Binder edits against the death domain of the netrin receptor UNC-5

The binder covers a patch of aromatic and aliphatic side chains on the death domain of the netrin receptor UNC-5 from Caenorhabditis elegans. The patch spans helices and loops, with charged residues along its border. All structures and outcomes here are computed predictions, with no affinity measurements behind them.

Target sequence: ELARLLDMPNESHSDWRGLAKKLHYDRYLQFFASFPDCSPTSLLLDLWEASSSGSARAVPDLLQTLRVMGRPDAVMVLERFL

Starting binder, an 81-residue minibinder: SNLSEEEQEAVNKELTKEAFKSIKKLIEKIKKRPLSEKEKDEASEEMKSLIQTILGSSKKKADIEEAKAYFKEFVLILEAQ

Modelled complex:
């Protein structure tokens, strides 16, 4: 569900590309959309979750990142699963 | 190239096999020591080329999933340094 929101490109780049940049995965941007039948948001979040190692600050940090990006729609979706 | 379909398939299969070997070597290389930011950029360009080779030479789902798994491992190793 979150992937569907952020996979949609927008003019302000407040999509998965913006999220990747905020999470400091800039170096790898062109990889995320390279794989057929794979959501770039899903792949990005897999990496972020693995690097976070279950930290209690991980989800609050992601919520704050989405808020800074101007994506309250994505914030609402993520908060449903908390 | 004027290769037959069978010859092209054999070439593609070998390209895929060699690209995975190179990815495994690259993964072992980056595990040995922390890389500079320039070295990370260079390794990332090499990984990009290798993954693009696999995606261009194989349509097998298993190969695509394996390449994706190596990409994830690569990123996790580099960003943990």
């Amino acid at each position: 569900e979150l992937a569907r929101l952020l996979d949609m490109p927008n003019e302000s780049h407040s999509d998965w590309r913006g999220l990747a940049k905020k999470l400091h995965y800039d170096r790898y941007l062109q990889f995320f959309a390279s794989f057929p039948d794979c959501s770039p948001t899903s792949l990005l979040l897999d990496l972020w979750e693995a690097s976070s190692s279950g930290s209690a600050r991980a989800v609050p940090d992601l919520l704050q990142t989405l808020r800074v990006m101007g994506r309250p729609d994505a914030v609402m979706v993520l908060e449903r699963f908390l | 190239s004027n290769l037959s379909e069978e010859e092209q398939e054999a070439v593609n299969k070998e390209l895929t096999k060699e690209a995975f070997k190179s990815i495994k070597k690259l993964i072992e290389k980056i595990k040995k020591r922390p890389l500079s930011e320039k070295e990370k950029d260079e390794a990332s360009e090499e990984m990009k080329s290798l993954i693009q080779t696999i995606l261009g030479s194989s349509k097998k789902k298993a190969d695509i999933e394996e390449a994706k798994a190596y990409f994830k491992e690569f990123v996790l190793i580099l960003e943990a340094q």

On the target, Tyr28, Phe31, Phe32, Phe35, Leu43 and Leu47 form the largely nonpolar surface, bordered by Arg27 and Asp46. The binder meets it with helices 2 and 3. Each trial edits the running best, initially the starting binder, and is compared with it.

Q: What does L55A+V75A do to the starting binder?

A: Predicted affinity is lower, and the edits are dropped. On helix 2, binder Leu55 rests against target Ser34 and Phe35, whereas alanine only grazes Ser34. On helix 3, Ala75 keeps target Tyr28 and Leu47 but loses Tyr25. Binder Lys72 also loses its salt bridge to target Asp46. These losses may add up, but they do not show that either position needs a large side chain.

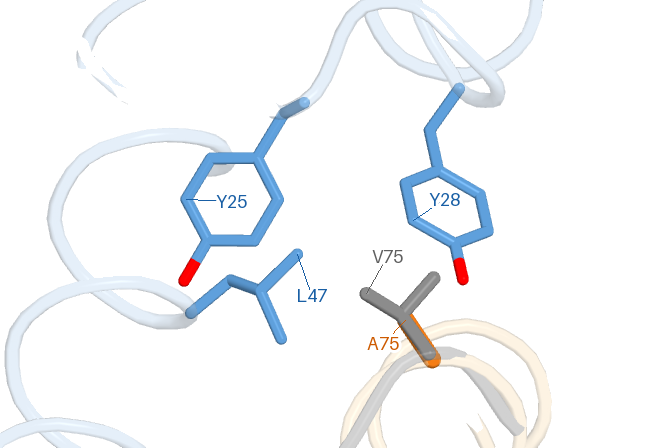
V75A is shown with the old side chain gray, the new one orange, and target Tyr25, Tyr28 and Leu47 blue. Throughout, dashed lines are the polar contacts of just the one model drawn; only those that persist from model to model count as bonds in the text.

Q: How does K48N+F71L fare?

A: The variant is less likely to bind, by the model, and is set aside. Asn48 on binder helix 2 preserves lysine's contacts, including a hydrogen bond to target Gln30. On helix 3, binder Phe71 reaches target Tyr28, Phe31, Phe32, Phe35, Leu43 and Leu47, while leucine reaches only Phe31 and Phe35. Losing the broad ring may be costly in this setting, though the edit is not isolated.

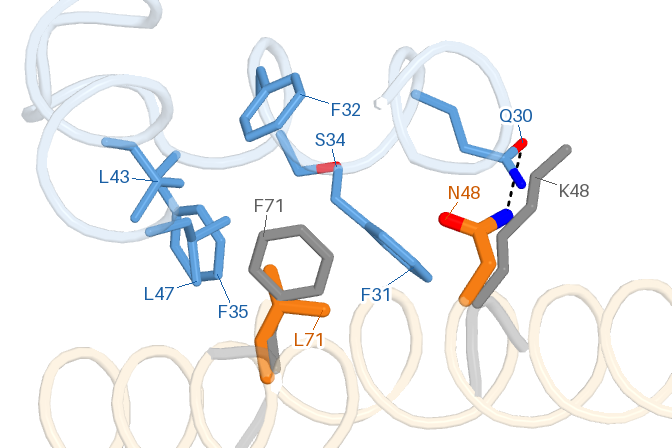
F71L and K48N appear with target residues including Gln30, Phe31, Phe32 and Phe35.

Q: What follows from E28K+A62E?

A: Predicted affinity is about the same, so the running best stays. Binder positions 28, on helix 1, and 62, on helix 3, make no lasting contact with the target before or after, which probably explains why their charges matter little.

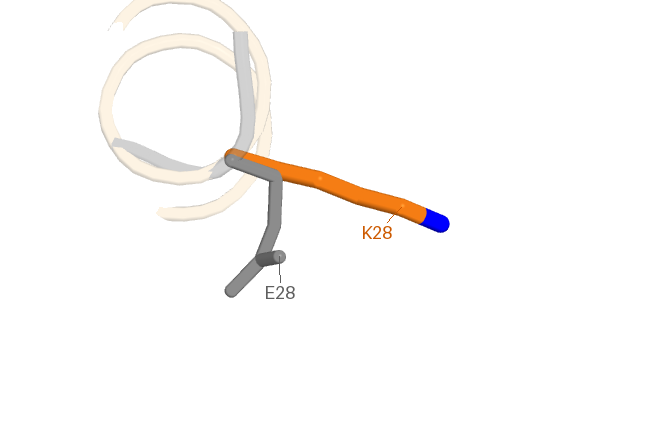
E28K is shown with no target residue near enough to draw.

Q: What is the effect of A67L+K72L?

A: The model finds binding about as likely, and neither edit is kept. On binder helix 3, Leu67 settles against target Phe35, which alanine only brushes. Leu72 retains target Leu47 but gives up lysine's contact with Leu43 and salt bridge to Asp46. Binder Ile51 and Leu55 also lose target Phe35, so gains and losses may cancel.

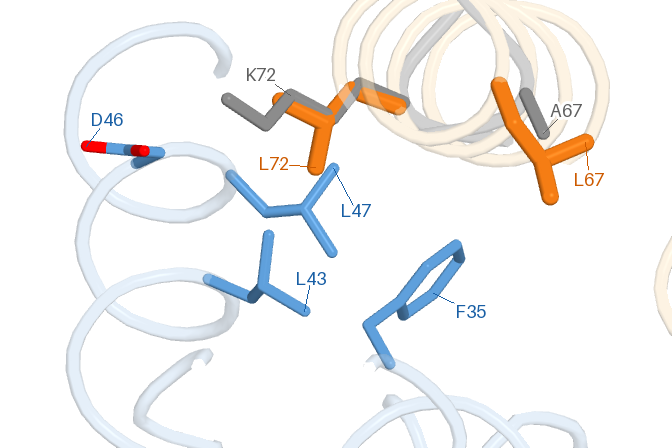
K72L and A67L are drawn beside target Phe35, Leu43, Asp46 and Leu47.

Q: How does S44A+K68M compare?

A: Predicted affinity is essentially unchanged, and the running best stands. On binder helix 2, Ala44 touches target Arg27 as serine does. On helix 3, Met68 keeps lysine's contacts with target Phe35 and Cys38, though not Leu43. Lysine may serve here mainly through its hydrocarbon stem, which methionine can imitate.

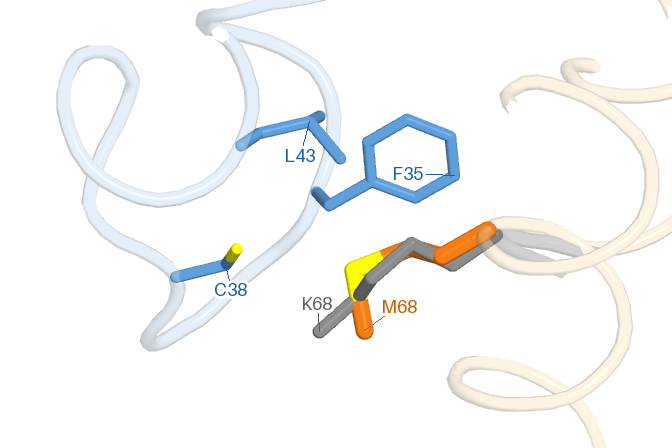
K68M is shown with target Phe35, Cys38 and Leu43.

Q: What happens with F71M+L78M?

A: Predicted affinity is lower, and the pair is discarded. Binder Met71 holds target Phe31, Phe35 and Leu43 but lacks the ring's reach to Tyr28, Phe32 and Leu47. Further along helix 3, binder Leu78 leans on target Tyr28, while methionine only skims it and Arg27. Thinner coverage at either position could contribute.

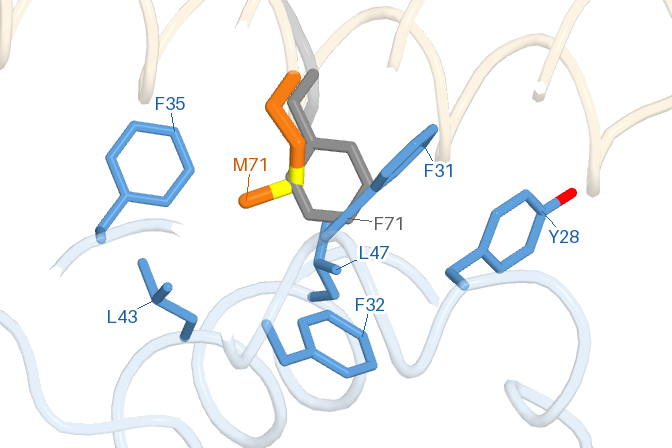
F71M appears among target Tyr28, Phe31, Phe32, Phe35, Leu43 and Leu47.

Q: What comes of K40Y+M47Y?

A: By the model, this variant is less likely to bind, so it is not kept. On helix 2, binder Tyr40 adds hydrogen bonds to target Arg27 and Tyr28, and binder Tyr47 contacts target Phe31 as methionine does. However, binder Glu37 and Asp41 lose their salt bridges to target Arg27, and binder Ser44 loses touch with it. The new hydrogen bonds may not repay the lost charge pairing.

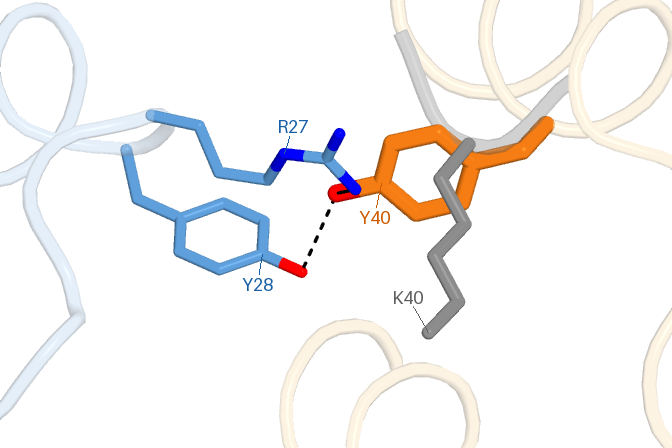
K40Y is drawn with target Arg27 and Tyr28.

Q: Where does L55I+L76M land?

A: It is level with the running best in predicted affinity and is not carried forward. Binder Ile55 keeps target Ser34 and Phe35 and adds Pro36. On helix 3, Met76 keeps target Ala50 but loses leucine's contacts with Leu47 and Ser51. Both swaps preserve nonpolar character, which may be why they are tolerated.

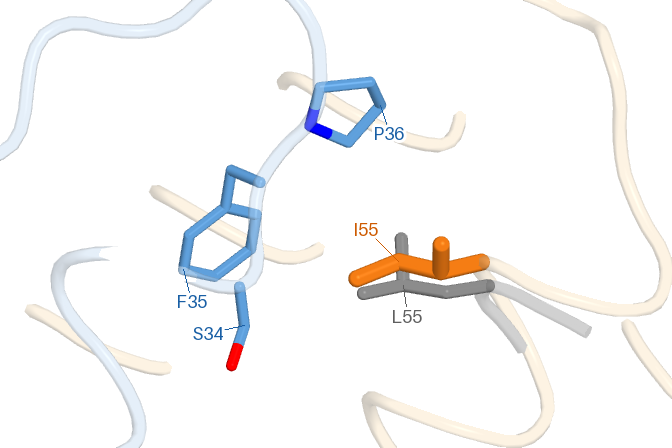
L55I is shown beside target Ser34, Phe35 and Pro36.

Q: What does F71D+E79L do?

A: Predicted affinity is far lower, and the edits are rejected. The model cannot place this binder reliably, so there are no new contacts to read. Aspartate at binder position 71 would put a charge against the target's nonpolar patch, a plausible cause because burying a charge strips it of water. Leucine at 79, on helix 3, also cannot make glutamate's salt bridge to target Arg27 or hydrogen bond to Tyr28.

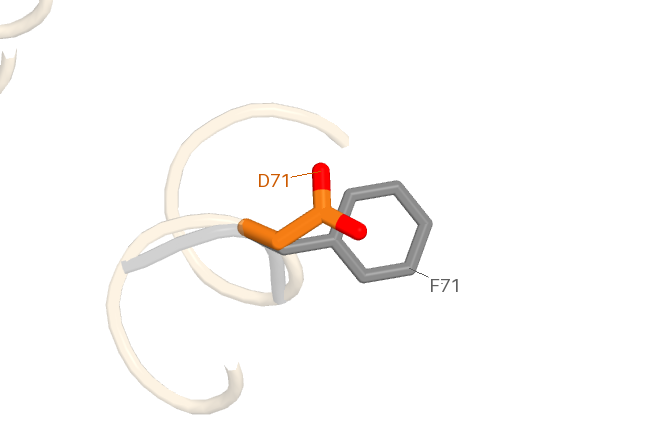
F71D is shown with the old binder laid onto the new pose and no target residue near enough to draw.

Q: How does K48L+V75A fare?

A: Predicted affinity is higher, and this variant becomes the running best. Binder Leu48 gives up lysine's hydrogen bond to target Gln30 but still lies against Gln30 and Phe31. Binder Ala75 again keeps target Tyr28 and Leu47 while losing Tyr25. No added contact explains the gain. An uncharged side chain may simply suit the ring of target Phe31 better, although the two edits are not separated.

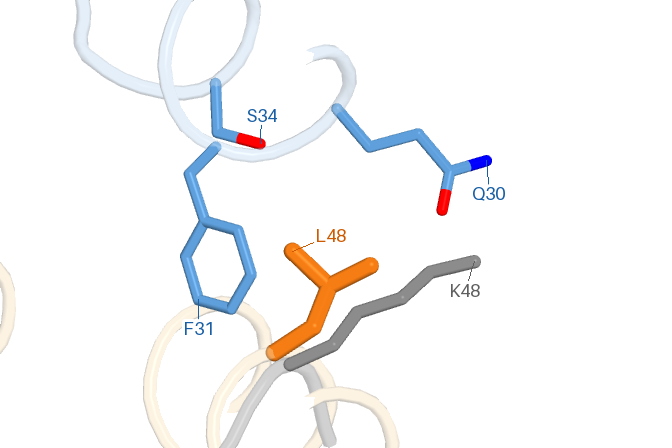
K48L appears with target Gln30, Phe31 and Ser34.

Q: What is the effect of L55A+K72I?

A: The design is slightly more likely to bind, by the model, and both edits are carried forward. Binder Ala55 retains target Pro36 but loses Ser34 and Phe35, while binder Ile64 picks up Phe35. Binder Ile72 touches target Leu43 and Asp46, without lysine's salt bridge or its contact with Leu47. That bridge seems dispensable, but the contacts do not clearly account for the small gain.

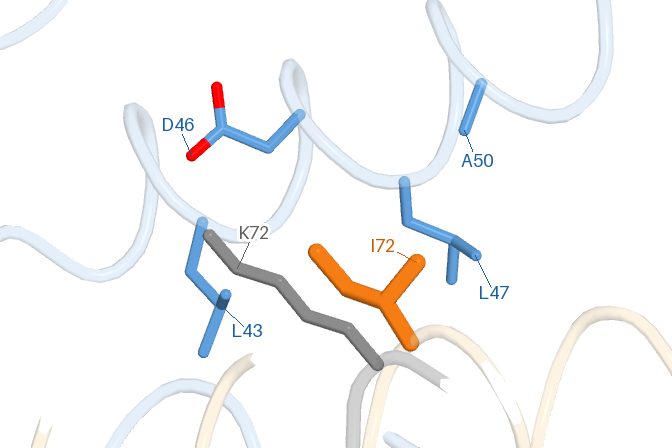
K72I is drawn with target Leu43, Asp46, Leu47 and Ala50.

Q: What follows from M47V+E79S?

A: Predicted affinity hardly moves, and the running best stays. Binder Val47 still meets target Phe31. Binder Ser79 has no stable contact, losing glutamate's hydrogen bond to target Tyr28, while binder Leu78 comes back against that ring. The hydrogen bond may be worth little, or its loss may be offset.

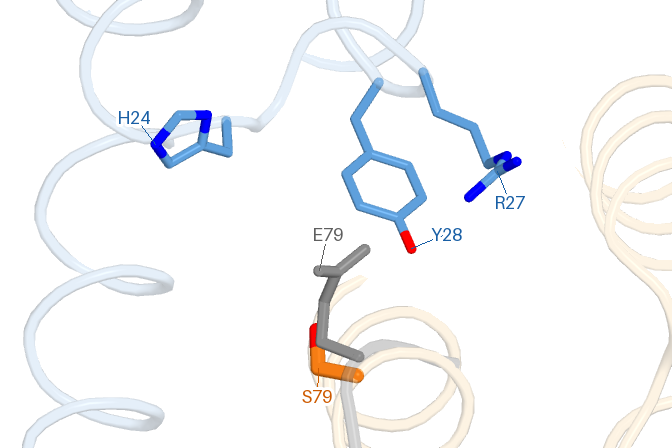
E79S is shown with target His24, Arg27 and Tyr28.

Q: How does E5P+E79M compare?

A: Predicted affinity is slightly higher, making this the running best. Binder Met79 trades the hydrogen bond to target Tyr28 for nonpolar contact across Tyr25, Tyr28 and Leu47. A flexible, sulfur-containing chain fits well against aromatic rings, which may explain the gain. Binder position 5, on helix 1, has no lasting target contact either way, though an indirect effect of proline remains possible.

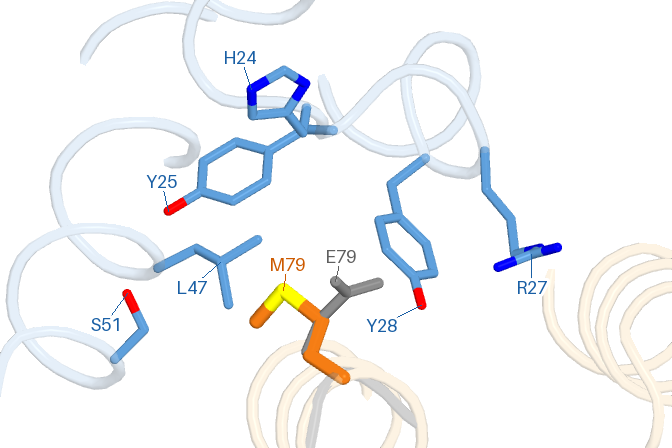
E79M appears with target residues including Tyr25, Tyr28 and Leu47.

Q: What happens with Q52Y+A55M?

A: Binding is about as likely as before, by the model, and neither edit is kept. On binder helix 2, Tyr52 rests on target Ser34, which glutamine scarcely reaches, and Met55 adds target Phe35 to Pro36. Binder Ile64 loses both Phe35 and Pro36, so coverage of this target loop seems mostly to change hands.

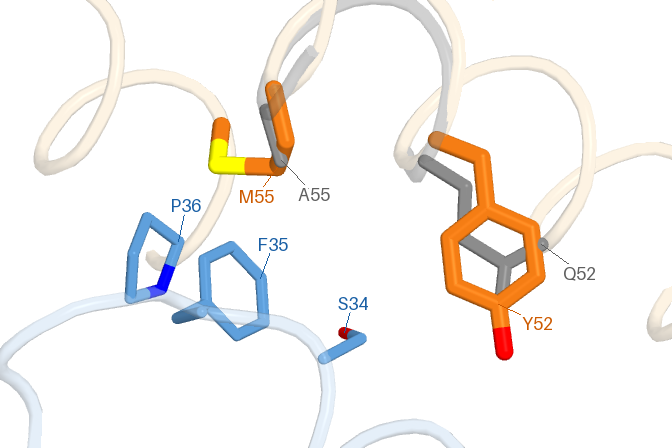
A55M and Q52Y are drawn beside target Ser34, Phe35 and Pro36.

Q: What comes of S36T+S44D?

A: Predicted affinity is slightly lower, so the edits are dropped. Binder position 36, in a loop, stays off the interface. Binder Asp44 turns serine's contact with target Arg27 into a salt bridge and keeps Phe31. Meanwhile, binder Lys40 loses target Arg27, and binder Met79 loses target Tyr28. With binder Glu37 and Asp41 already paired to the arginine, another acid may crowd negative charge together.

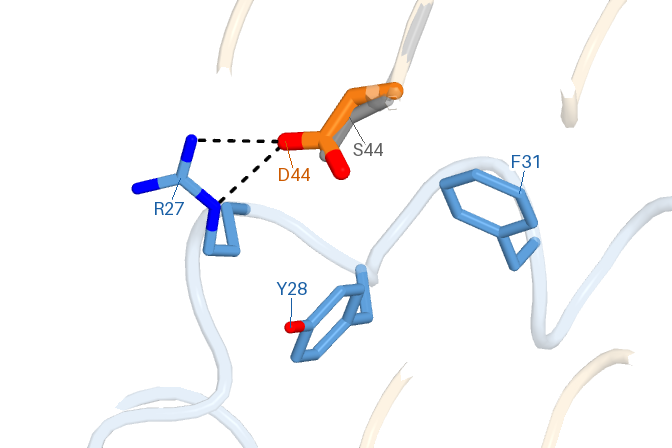
S44D is shown with target Arg27, Tyr28 and Phe31.

Q: Where does I64L+F71V land?

A: Predicted affinity is about the same, and the running best stands. On binder helix 3, Leu64 contacts target Asp37 in place of Phe35 and Pro36. Binder Val71 touches target Phe31 and Phe35, where phenylalanine reaches Tyr28, Phe31, Phe32 and Leu43. The contacts do not explain why this loss is tolerated, but the result suggests that the ring is not essential in every background.

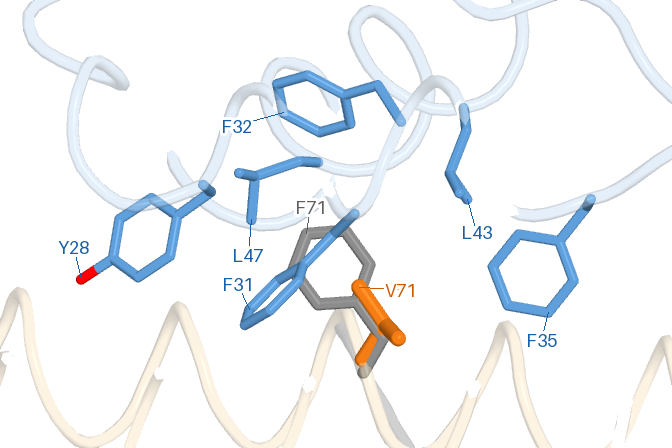
F71V appears among target Tyr28, Phe31, Phe32, Phe35, Leu43 and Leu47.

Q: What does Q52E+A75V do?

A: The model rates binding about equally likely, and the edits are not kept. Binder Glu52, like glutamine, only grazes target Ser34. Binder Val75 meets target Tyr28 and Leu47 just as alanine does. Since restoring valine changes little, K48L is the likelier source of the earlier gain from K48L+V75A.

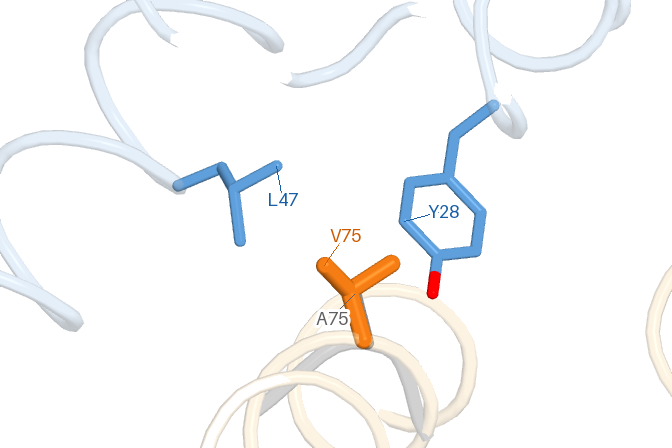
A75V is drawn with target Tyr28 and Leu47.

Q: How does I72L+M79D fare?

A: Predicted affinity shows no clear change, so the running best remains. Binder Leu72 keeps target Leu43 and exchanges Asp46 for Leu47. Binder Asp79 loses methionine's contacts with target Tyr25 and Leu47 but hydrogen-bonds to Tyr28, as does the backbone of binder Ala75. Polar bonding may make up for the lost nonpolar contact.

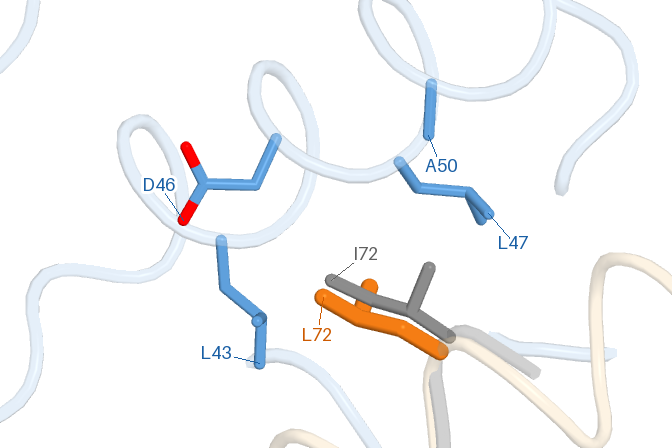
I72L is shown beside target Leu43, Asp46, Leu47 and Ala50.

The best design in the series carries E5P+K48L+L55A+K72I+V75A+E79M. Its predicted affinity is far higher than the starting binder's, and its interface is modelled with confidence.

Final sequence: SNLSPEEQEAVNKELTKEAFKSIKKLIEKIKKRPLSEKEKDEASEEMLSLIQTIAGSSKKKADIEEAKAYFIEFALILMAQ

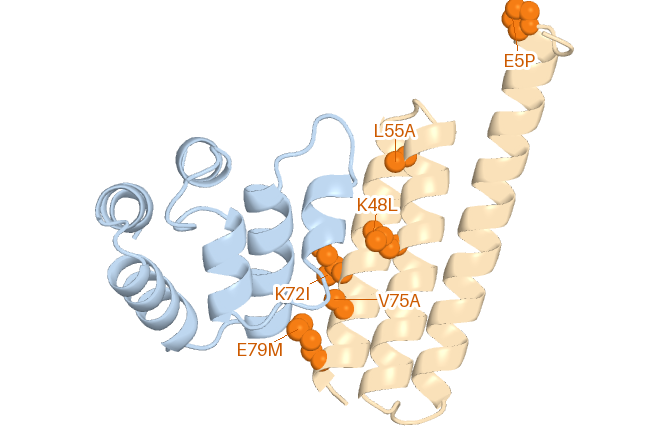
The whole final complex shows the target in pale blue and the binder in pale orange, with side chains that differ from the start as orange spheres.

The predictions favor a largely nonpolar binder face over the target's aromatic patch. Binder Phe71 sits at its center, Met47, Leu48 and Ile51 cover target Phe31, and binder Ile64 and Lys68 lie against target Phe35. Binder Ala75 and Leu76 meet target Leu47. Leucine at binder position 48 accompanies the clearest gain, and isoleucine at 72 and methionine at 79 accompany slight ones, each alongside another edit. Positions 55 and 75 can be small, and 79 also tolerates polar side chains.

At the border, the predictions favor keeping the acidic binder residues Glu37 and Asp41 paired with target Arg27, whereas a salt bridge to target Asp46 appears optional. They weigh against tyrosines at binder positions 40 and 47 together and, mildly, against another acid at 44. Phenylalanine is the safest choice at 71, although one valine variant holds level. The combination most clearly to avoid is aspartate at that central position with leucine at 79.